# Reshaping a nanobody against a purine nucleoside phosphorylase

A phenylalanine near the N terminus of purine nucleoside phosphorylase from Candidatus Kryptonia marked this site, lying against all three CDRs of the starting nanobody. Every structure and outcome here came from computer prediction, not from experiment.

Target: MSSDFIYLIKPEIFEPYDELLAVLTTKKSVRQIDEGFNLGFTRNSEPEKVNKNREILLKQLGISKEQLAIPKQIHSSNVCVVDKPGVYENCDALVTDRRDVYLVVSVADCAPVYVYDSKKKAISLIHCGWRGAREKIVEKTIHLMIRDFGSDVYDLIVYVGPCASVCCYEVDKEFENFFDVKFLRFKGNGKFNFDLKGEIFSQLVRVGVNFKNISVSKHCTICSSDLFHSYRRDGESSGRMWALFGIKS

Starting nanobody: QVQLVETGGGLVQAGGSLRLSCAASGSISIAYSMGWFRQAPGKEREFVATINWIGGSTYYADSVKGRFTISRDNGKNMVYLQMHSLKPEDTAIYYCAAAGWITDTSPRPKTYWGQGTQVTVSS

Co-folded model of the target and the binder:
């Protein structure tokens, strides 16, 4: 039975806000056990072990599974408003103003994007891969917060978490049809490296988020194999990290 | 930086008890979990117990369950290891440790260690 510390990422931009729980899990523990800490039900995972790992994490964070809002992610641009814990079908972004409801997204290379409205006390947590980025899930989520929660874009504070990054995120030439060429680094042989973080940052600025309120992680999930699960790197044997975001009572 | 100072070590007979203390100071907010590790001569450092700063939950190595209790004093930045039913096999240097958050300014996993306190259990 593992009883190690699991290393967690805390977004520094949220440090002034004691009411927020904002974390991203890693696969690494203090004693550095073999397969890493996995929170996803994948083809190669053992469901009992995943459930145990989830219990360990939640106990470590001081929250219960009955407080979680968990999306069934489909790499879409669908945004769900959350008023209670539970499972949210066909959603890749969750938005709430309820306290003690902890939003979850599962990632292995896709960007977890955390958005906090410090005035309206509303949060969103976004699962953003290239498909969601192409369909503007970040912009759609922010527009929903403005429309349905009364958010002022000037009040938003954003963290773009670790994800597949331009140093390693190889894609095919067809990405020229999907994204501005400034987010594509030529690699040769019909290949580019894709700047997912850059695309997400650009969308945030385009909708009016103050660039001083945006923090972008420097971590690449592909490069740092000892810290992160990566589907691009490890394929079917990859586990998953959880991003968690909530406002405490 | 987090600074950790252990006290309470010493010589004790088998079956006896000791209480170790760990005082934490410095930028304590950069750590979220604290615990105890130990290292016997010629062996690798091994996990003993942890307590999470946020949730207060505890975990123990199998070799110490039921005999050791980890606790903290809210407001004093102290972590304790109460040891009962000590065995010669518990003889080691005991280290207080704190797990640091991974952040943009501290982007690598970091464990903060105390200098250690000797526990010797005689037959």
């Amino acid at each position: 039975m593992s009883s190690d510390f699991i290393y967690l990422i805390k977004p520094e931009i949220f440090e002034p806000y004691d009411e927020l729980l904002a974390v991203l899990t890693t696969k690494k523990s203090v004693r550095q056990i073999d397969e890493g800490f996995n929170l996803g039900f994948t083809r190669n995972s053992e469901p009992e072990k995943v459930n145990k790992n989830r219990e360990i994490l939640l106990k470590q964070l001081g929250i219960s599974k009955e407080q979680l809002a968990i999306p069934k992610q489909i790499h879409s641009s669908n945004v769900c408003v959350v008023d209670k814990p539970g499972v949210y079908e066909n959603c890749d972004a969750l938005v709430t103003d309820r306290r003690d409801v902890y939003l979850v997204v599962s990632v292995a290379d896709c960007a977890p994007v955390y958005v906090y409205d410090s005035k309206k006390k509303a949060i969103s947590l976004i699962h953003c891969g290239w498909r969601g980025a192409r369909e503007k899930i970040v912009e759609k989520t922010i527009h929903l917060m403005i429309r349905d929660f009364g958010s002022d874009v000037y009040d938003l504070i954003v963290y773009v978490g670790p994800c597949a990054s331009v140093c390693c995120y190889e894609v095919d030439k067809e990405f020229e049809n999907f994204f501005d060429v400034k987010f594509l680094r030529f690699k040769g042989n019909g290949k580019f490296n894709f700047d997912l973080k850059g695309e997400i940052f650009s969308q945030l600025v385009r909708v009016g988020v103050n660039f001083k309120n945006i923090s972008v992680s420097k971590h690449c999930t592909i490069c740092s194999s000892d810290l992160f699960h990566s589907y691009r790197r490890d394929g079917e044997s990859s586990g998953r990290m959880w991003a968690l975001f909530g406002i405490k009572s | 930086q987090v600074q950790l100072v252990e006290t309470g070590g010493g010589l004790v007979q088998a079956g006896g008890s000791l209480r170790l203390s760990c005082a934490a100071s410095g930028s304590i907010s950069i750590a979220y979990s604290m615990g105890w590790f130990r290292q016997a001569p010629g062996k690798e450092r091994e996990f003993v117990a942890t307590i999470n700063w946020i949730g207060g939950s505890t975990y123990y190595a199998d070799s110490v369950k039921g005999r050791f209790t980890i606790s903290r004093d809210n407001g004093k930045n102290m972590v304790y290891l109460q040891m009962h039913s000590l065995k010669p096999e518990d003889t080691a240097i005991y280290y207080c440790a704190a797990a640091g958050w991974i952040t943009d300014t501290s982007p690598r996993p970091k464990t903060y260690w105390g200098q250690g306190t000797q526990v010797t259990v005689s037959s």

Numbering is sequential along each chain, not by an antibody scheme. Residues belong to the nanobody unless labelled as the target's. Each variant was built on, and compared with, the best design so far: the incumbent.

## Serine 33 to glycine, proline 107 to tyrosine

This pair was predicted to impair binding severely. Ser33 in CDR1 had rested on target Phe5, and the backbone of Pro107 in CDR3 had hydrogen-bonded to target His219. Both mutations could loosen their loops, but the variant's placement was too uncertain to interpret.

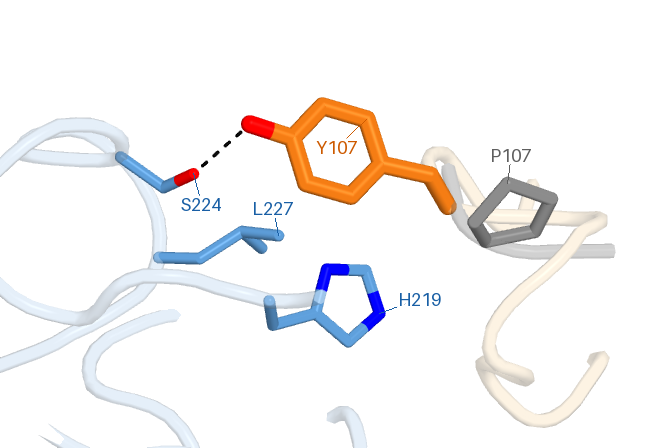
Proline 107 to tyrosine near target His219, Ser224 and Leu227, with the old side chain gray, the new orange and target residues blue. The close-ups each come from a single predicted structure, whose polar contacts are dashed; the text counts only contacts that most of the models share.

## Threonine 50 to isoleucine, serine 57 to glycine

Predicted binding was essentially unchanged, so the incumbent stayed. In CDR2, Ile50 covered target Phe5 as threonine had. Gly57 gave up serine's hydrogen bond to the backbone of target Lys59, but Asn52 picked one up, perhaps compensating.

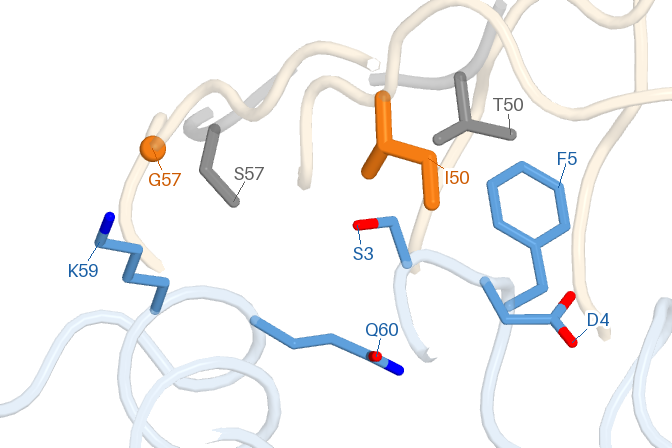
Threonine 50 to isoleucine and serine 57 to glycine, with target Phe5 and Lys59.

## Isoleucine 54 to phenylalanine, glycine 55 to threonine

These CDR2 mutations were predicted to improve binding, and both were kept. Thr55 settled against target Gly62, which glycine had only grazed. Phe54 lost isoleucine's contact with target Leu61 and found no stable partner, while Tyr32 traded a hydrogen bond for packing against target Leu21, Val23 and Leu61. The benefit may therefore have been partly indirect.

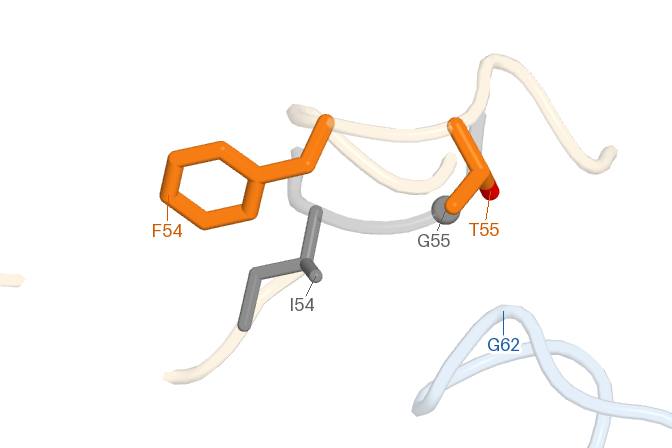
Isoleucine 54 to phenylalanine and glycine 55 to threonine near target Gly62, with the old binder overlaid on the new pose.

## Asparagine 52 to serine, tryptophan 101 to phenylalanine

The modelled binding improved, making this the incumbent. Ser52 retained a hydrogen bond to the backbone of target Leu61 but lost the one to target Gln60. Phe101 in CDR3 held target Leu8 and Lys10, releasing target Ile9 and Val23. Meanwhile Phe54 gained target Glu19 and Leu20, so the smaller side chains may have let CDR2 seat better.

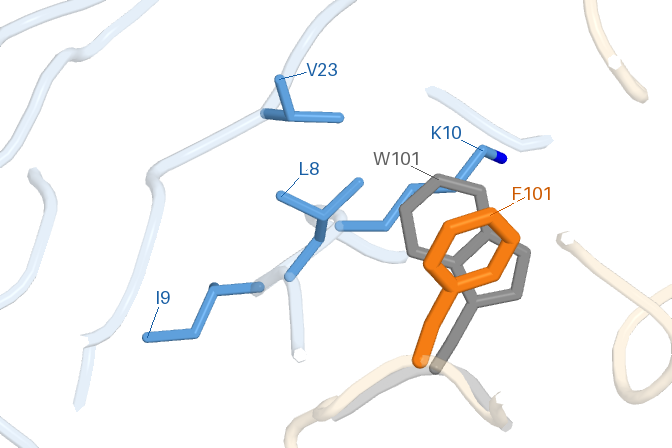
Tryptophan 101 to phenylalanine beside target Leu8, Ile9, Lys10 and Val23.

## Phenylalanine 54 to isoleucine, serine 57 to arginine

Binding was predicted to suffer greatly. In the incumbent, Phe54 lay among target Glu19, Leu20, Leu21, Ile63, Tyr102 and Lys248; isoleucine reached only the lysine. Arg57 touched target Gly62 as serine had, and Ser52 lost its hydrogen bond. Underfilling that largely hydrophobic pocket was a likely cause, though arginine may have contributed.

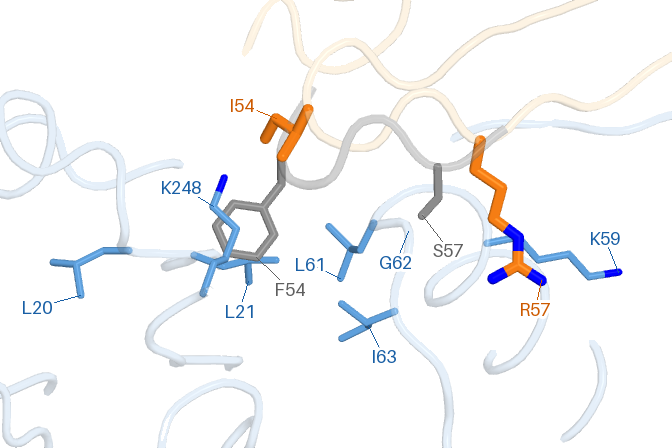
Phenylalanine 54 to isoleucine and serine 57 to arginine, with target Leu20, Leu21, Gly62, Ile63 and Lys248.

## Serine 52 to tyrosine, serine 57 to asparagine

This variant was predicted to impair binding. Tyr52 exchanged the hydrogen bond to target Leu61 for packing on target Lys59 and Gln60, and Asn57 bonded to that lysine's backbone. The pose shifted and Phe54 left target Glu19 and Leu20, suggesting that the added bulk displaced CDR2.

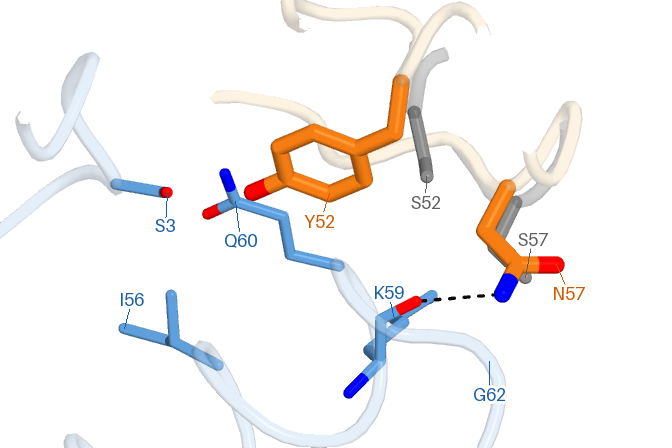
Serine 52 to tyrosine and serine 57 to asparagine near target Lys59 and Gln60, with the old binder overlaid on the new pose.

## Serine 29 to tyrosine, glycine 35 to tryptophan

These CDR1 mutations left predicted binding about level and were dropped. Tyr29 found no lasting contact. Trp35 spread across target Ser3, Asp4 and Phe5, but Thr50 lost that phenylalanine and Tyr59 that serine, so the large ring apparently just replaced existing packing.

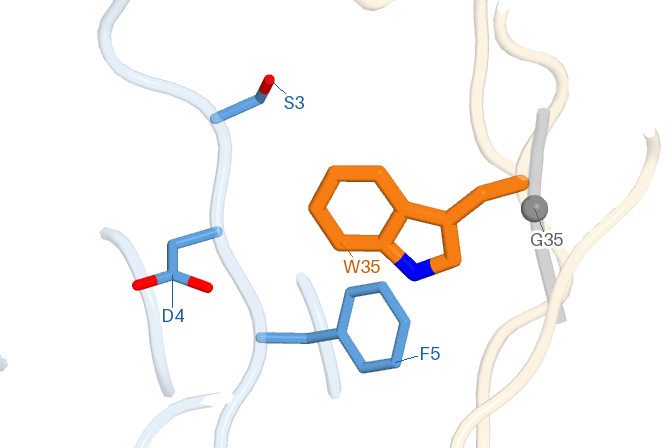
Glycine 35 to tryptophan beside target Ser3, Asp4 and Phe5.

## Threonine 55 to tyrosine, tyrosine 59 to arginine

A large loss of binding was predicted. Tyr55 reached target Ile63, Tyr102 and Lys248 but forfeited threonine's hydrogen bond to the backbone of target Gly62. Arg59 turned from target Ser3 and Lys59 to target Asp4. Ser52 and Ser57 lost their contacts too, so the new interactions seemingly came at the expense of CDR2's fit.

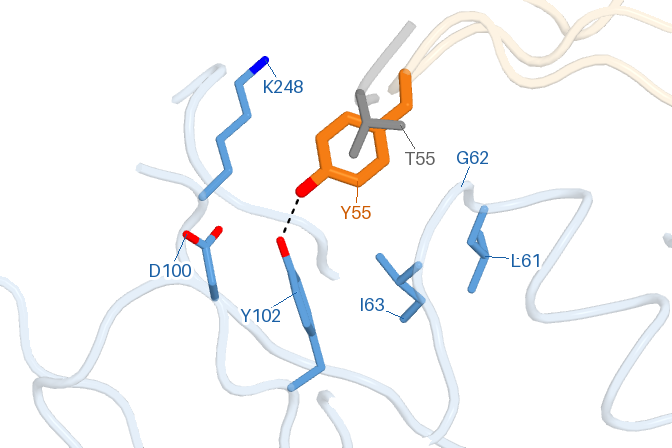
Threonine 55 to tyrosine among target Gly62, Ile63, Tyr102 and Lys248.

## Threonine 50 to valine, isoleucine 102 to leucine

Together, these were predicted to impair binding. Val50 still touched target Phe5. Leu102 in CDR3 preserved the backbone pairing with target Leu8 and Lys10 and added packing on target Tyr7 and Leu227. Thr105 lost its backbone hydrogen bond to target Glu12, a possible cost, but the contacts offered no clear explanation.

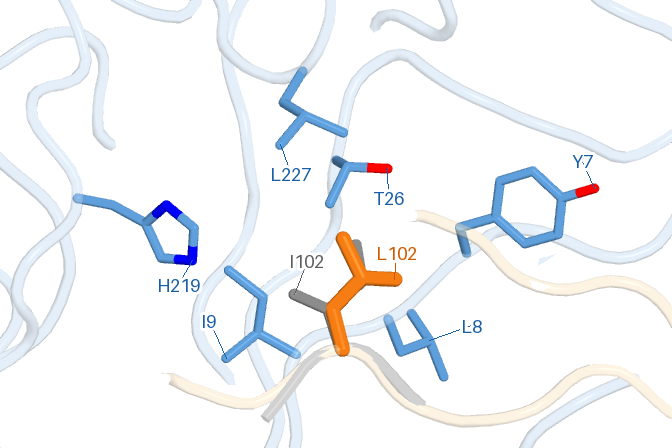
Isoleucine 102 to leucine near target Tyr7, Ile9 and Leu227.

## Alanine 99 to valine, threonine 105 to serine

This CDR3 pair was predicted to improve binding and became the incumbent. Alanine had touched only target Phe5, whereas Val99 also reached target Tyr7 and Val30, and framework Phe47 joined in on target Phe5. Ser105 shed threonine's packing on target Glu12 but kept the hydrogen bonds. Fuller hydrophobic packing was the plausible gain, although neither mutation was tested alone.

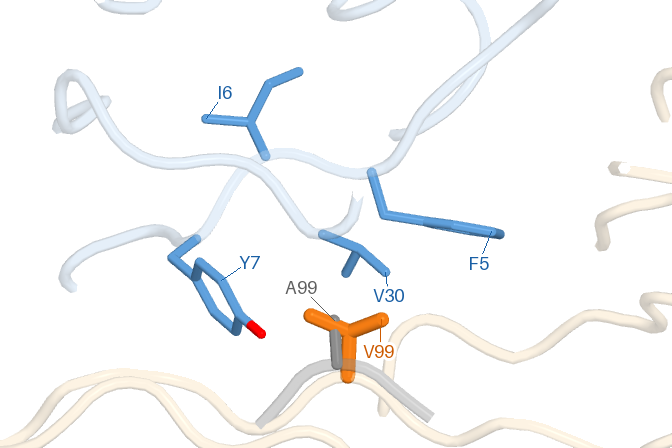
Alanine 99 to valine among target Phe5, Tyr7 and Val30.

## Isoleucine 30 to serine, isoleucine 102 to leucine

No appreciable change in binding was predicted, and the incumbent remained. Neither residue at CDR1 position 30 engaged the target consistently. Leu102 kept the backbone pairing and added packing on target Leu8 and Leu227, suggesting that leucine was tolerated but offered no advantage.

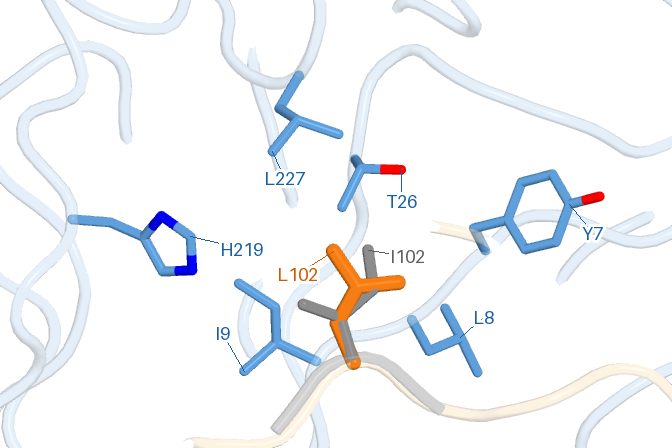
Isoleucine 102 to leucine beside target Leu8, Ile9 and Leu227.

## Serine 33 to alanine, isoleucine 102 to leucine

Here the prediction was for impaired binding. Ala33 stayed on target Phe5 but lacked the hydroxyl that had bonded to target Gln60, and Trp53 lost target Lys10 and Leu21. Leu102 again held its backbone pairing. Given the preceding neutral result, alanine was the likelier cause.

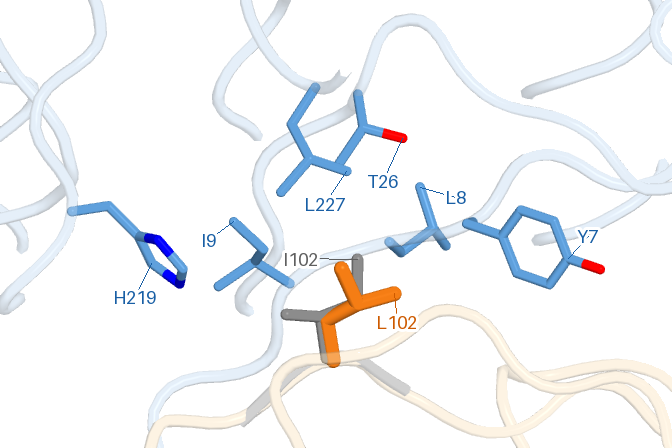
Isoleucine 102 to leucine with target Tyr7, Leu8, Ile9 and Leu227.

## Valine 99 to phenylalanine, serine 105 to aspartate

These mutations were predicted to impair binding sharply. Asp105 put a negative charge beside target Glu12, and both its position and Thr103 lost their hydrogen bonds to that glutamate. Phe99 no longer touched target Tyr7, and Phe47 came off target Phe5. Repulsion and crowding may both have contributed.

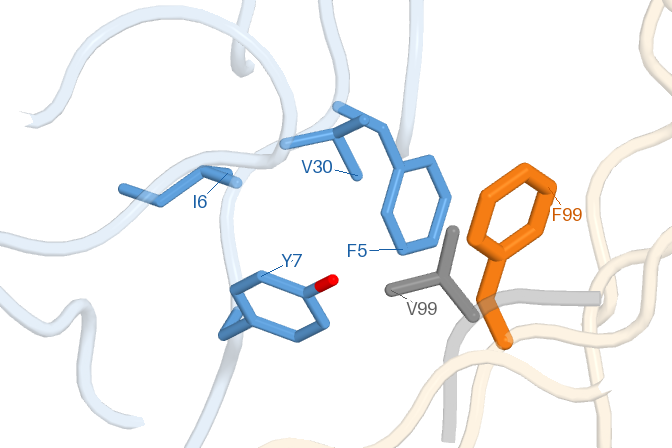
Valine 99 to phenylalanine near target Phe5, Tyr7 and Val30.

## Isoleucine 102 to leucine, threonine 111 to valine

Predicted binding fell steeply. Leu102 retained its backbone pairing. Val111 in CDR3 lay against target Tyr7 and Val30 but could not reproduce threonine's hydrogen bond to the tyrosine, and Phe47, Trp53 and Tyr59 each lost a contact. Since leucine had been tolerated before, the missing hydroxyl was the main suspect.

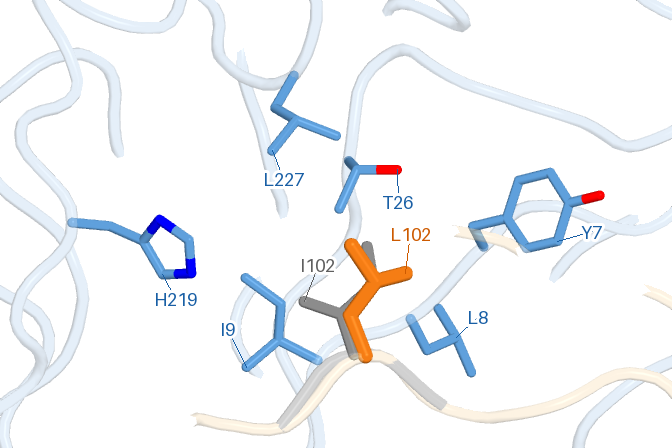
Isoleucine 102 to leucine near target Tyr7 and Ile9.

## What this target wants from a binder

The best design carried Ser52, Phe54, Thr55, Val99, Phe101 and Ser105. It was predicted to bind far better than the starting nanobody, with a confidently modelled interface.

Final nanobody: QVQLVETGGGLVQAGGSLRLSCAASGSISIAYSMGWFRQAPGKEREFVATISWFTGSTYYADSVKGRFTISRDNGKNMVYLQMHSLKPEDTAIYYCAAVGFITDSSPRPKTYWGQGTQVTVSS

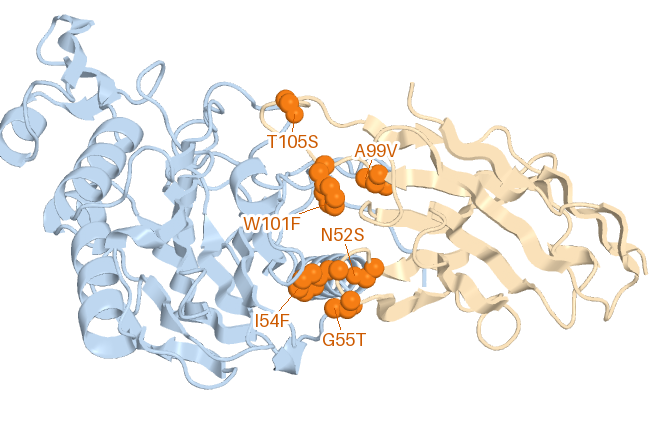
The final complex, with the target pale blue, the nanobody pale orange and mutated side chains as orange spheres.

Although every mutation was tested in a pair, the predictions favored a consistent pattern. Target Phe5 suited a snug enclosure of Ser33, Phe37, Phe47, Thr50 and a modestly sized hydrophobe at 99. Aromatics at 53, 54 and 101 covered the largely nonpolar surface around target Leu8, Leu21 and Ile63, while small polar residues at 52 and 55 bonded to the backbone of target Leu61 and Gly62. Ile102 paired with the target's backbone, and hydroxyls at 33, 103, 105 and 111 served target Gln60, Glu12 and Tyr7.

The predictions disfavored variants that removed the hydroxyl at 33 or 111, shrank the seated Phe54, placed an acid beside target Glu12, or added bulk at 52, 55 or 57. Extra contacts alone were a poor guide, since they often displaced existing ones.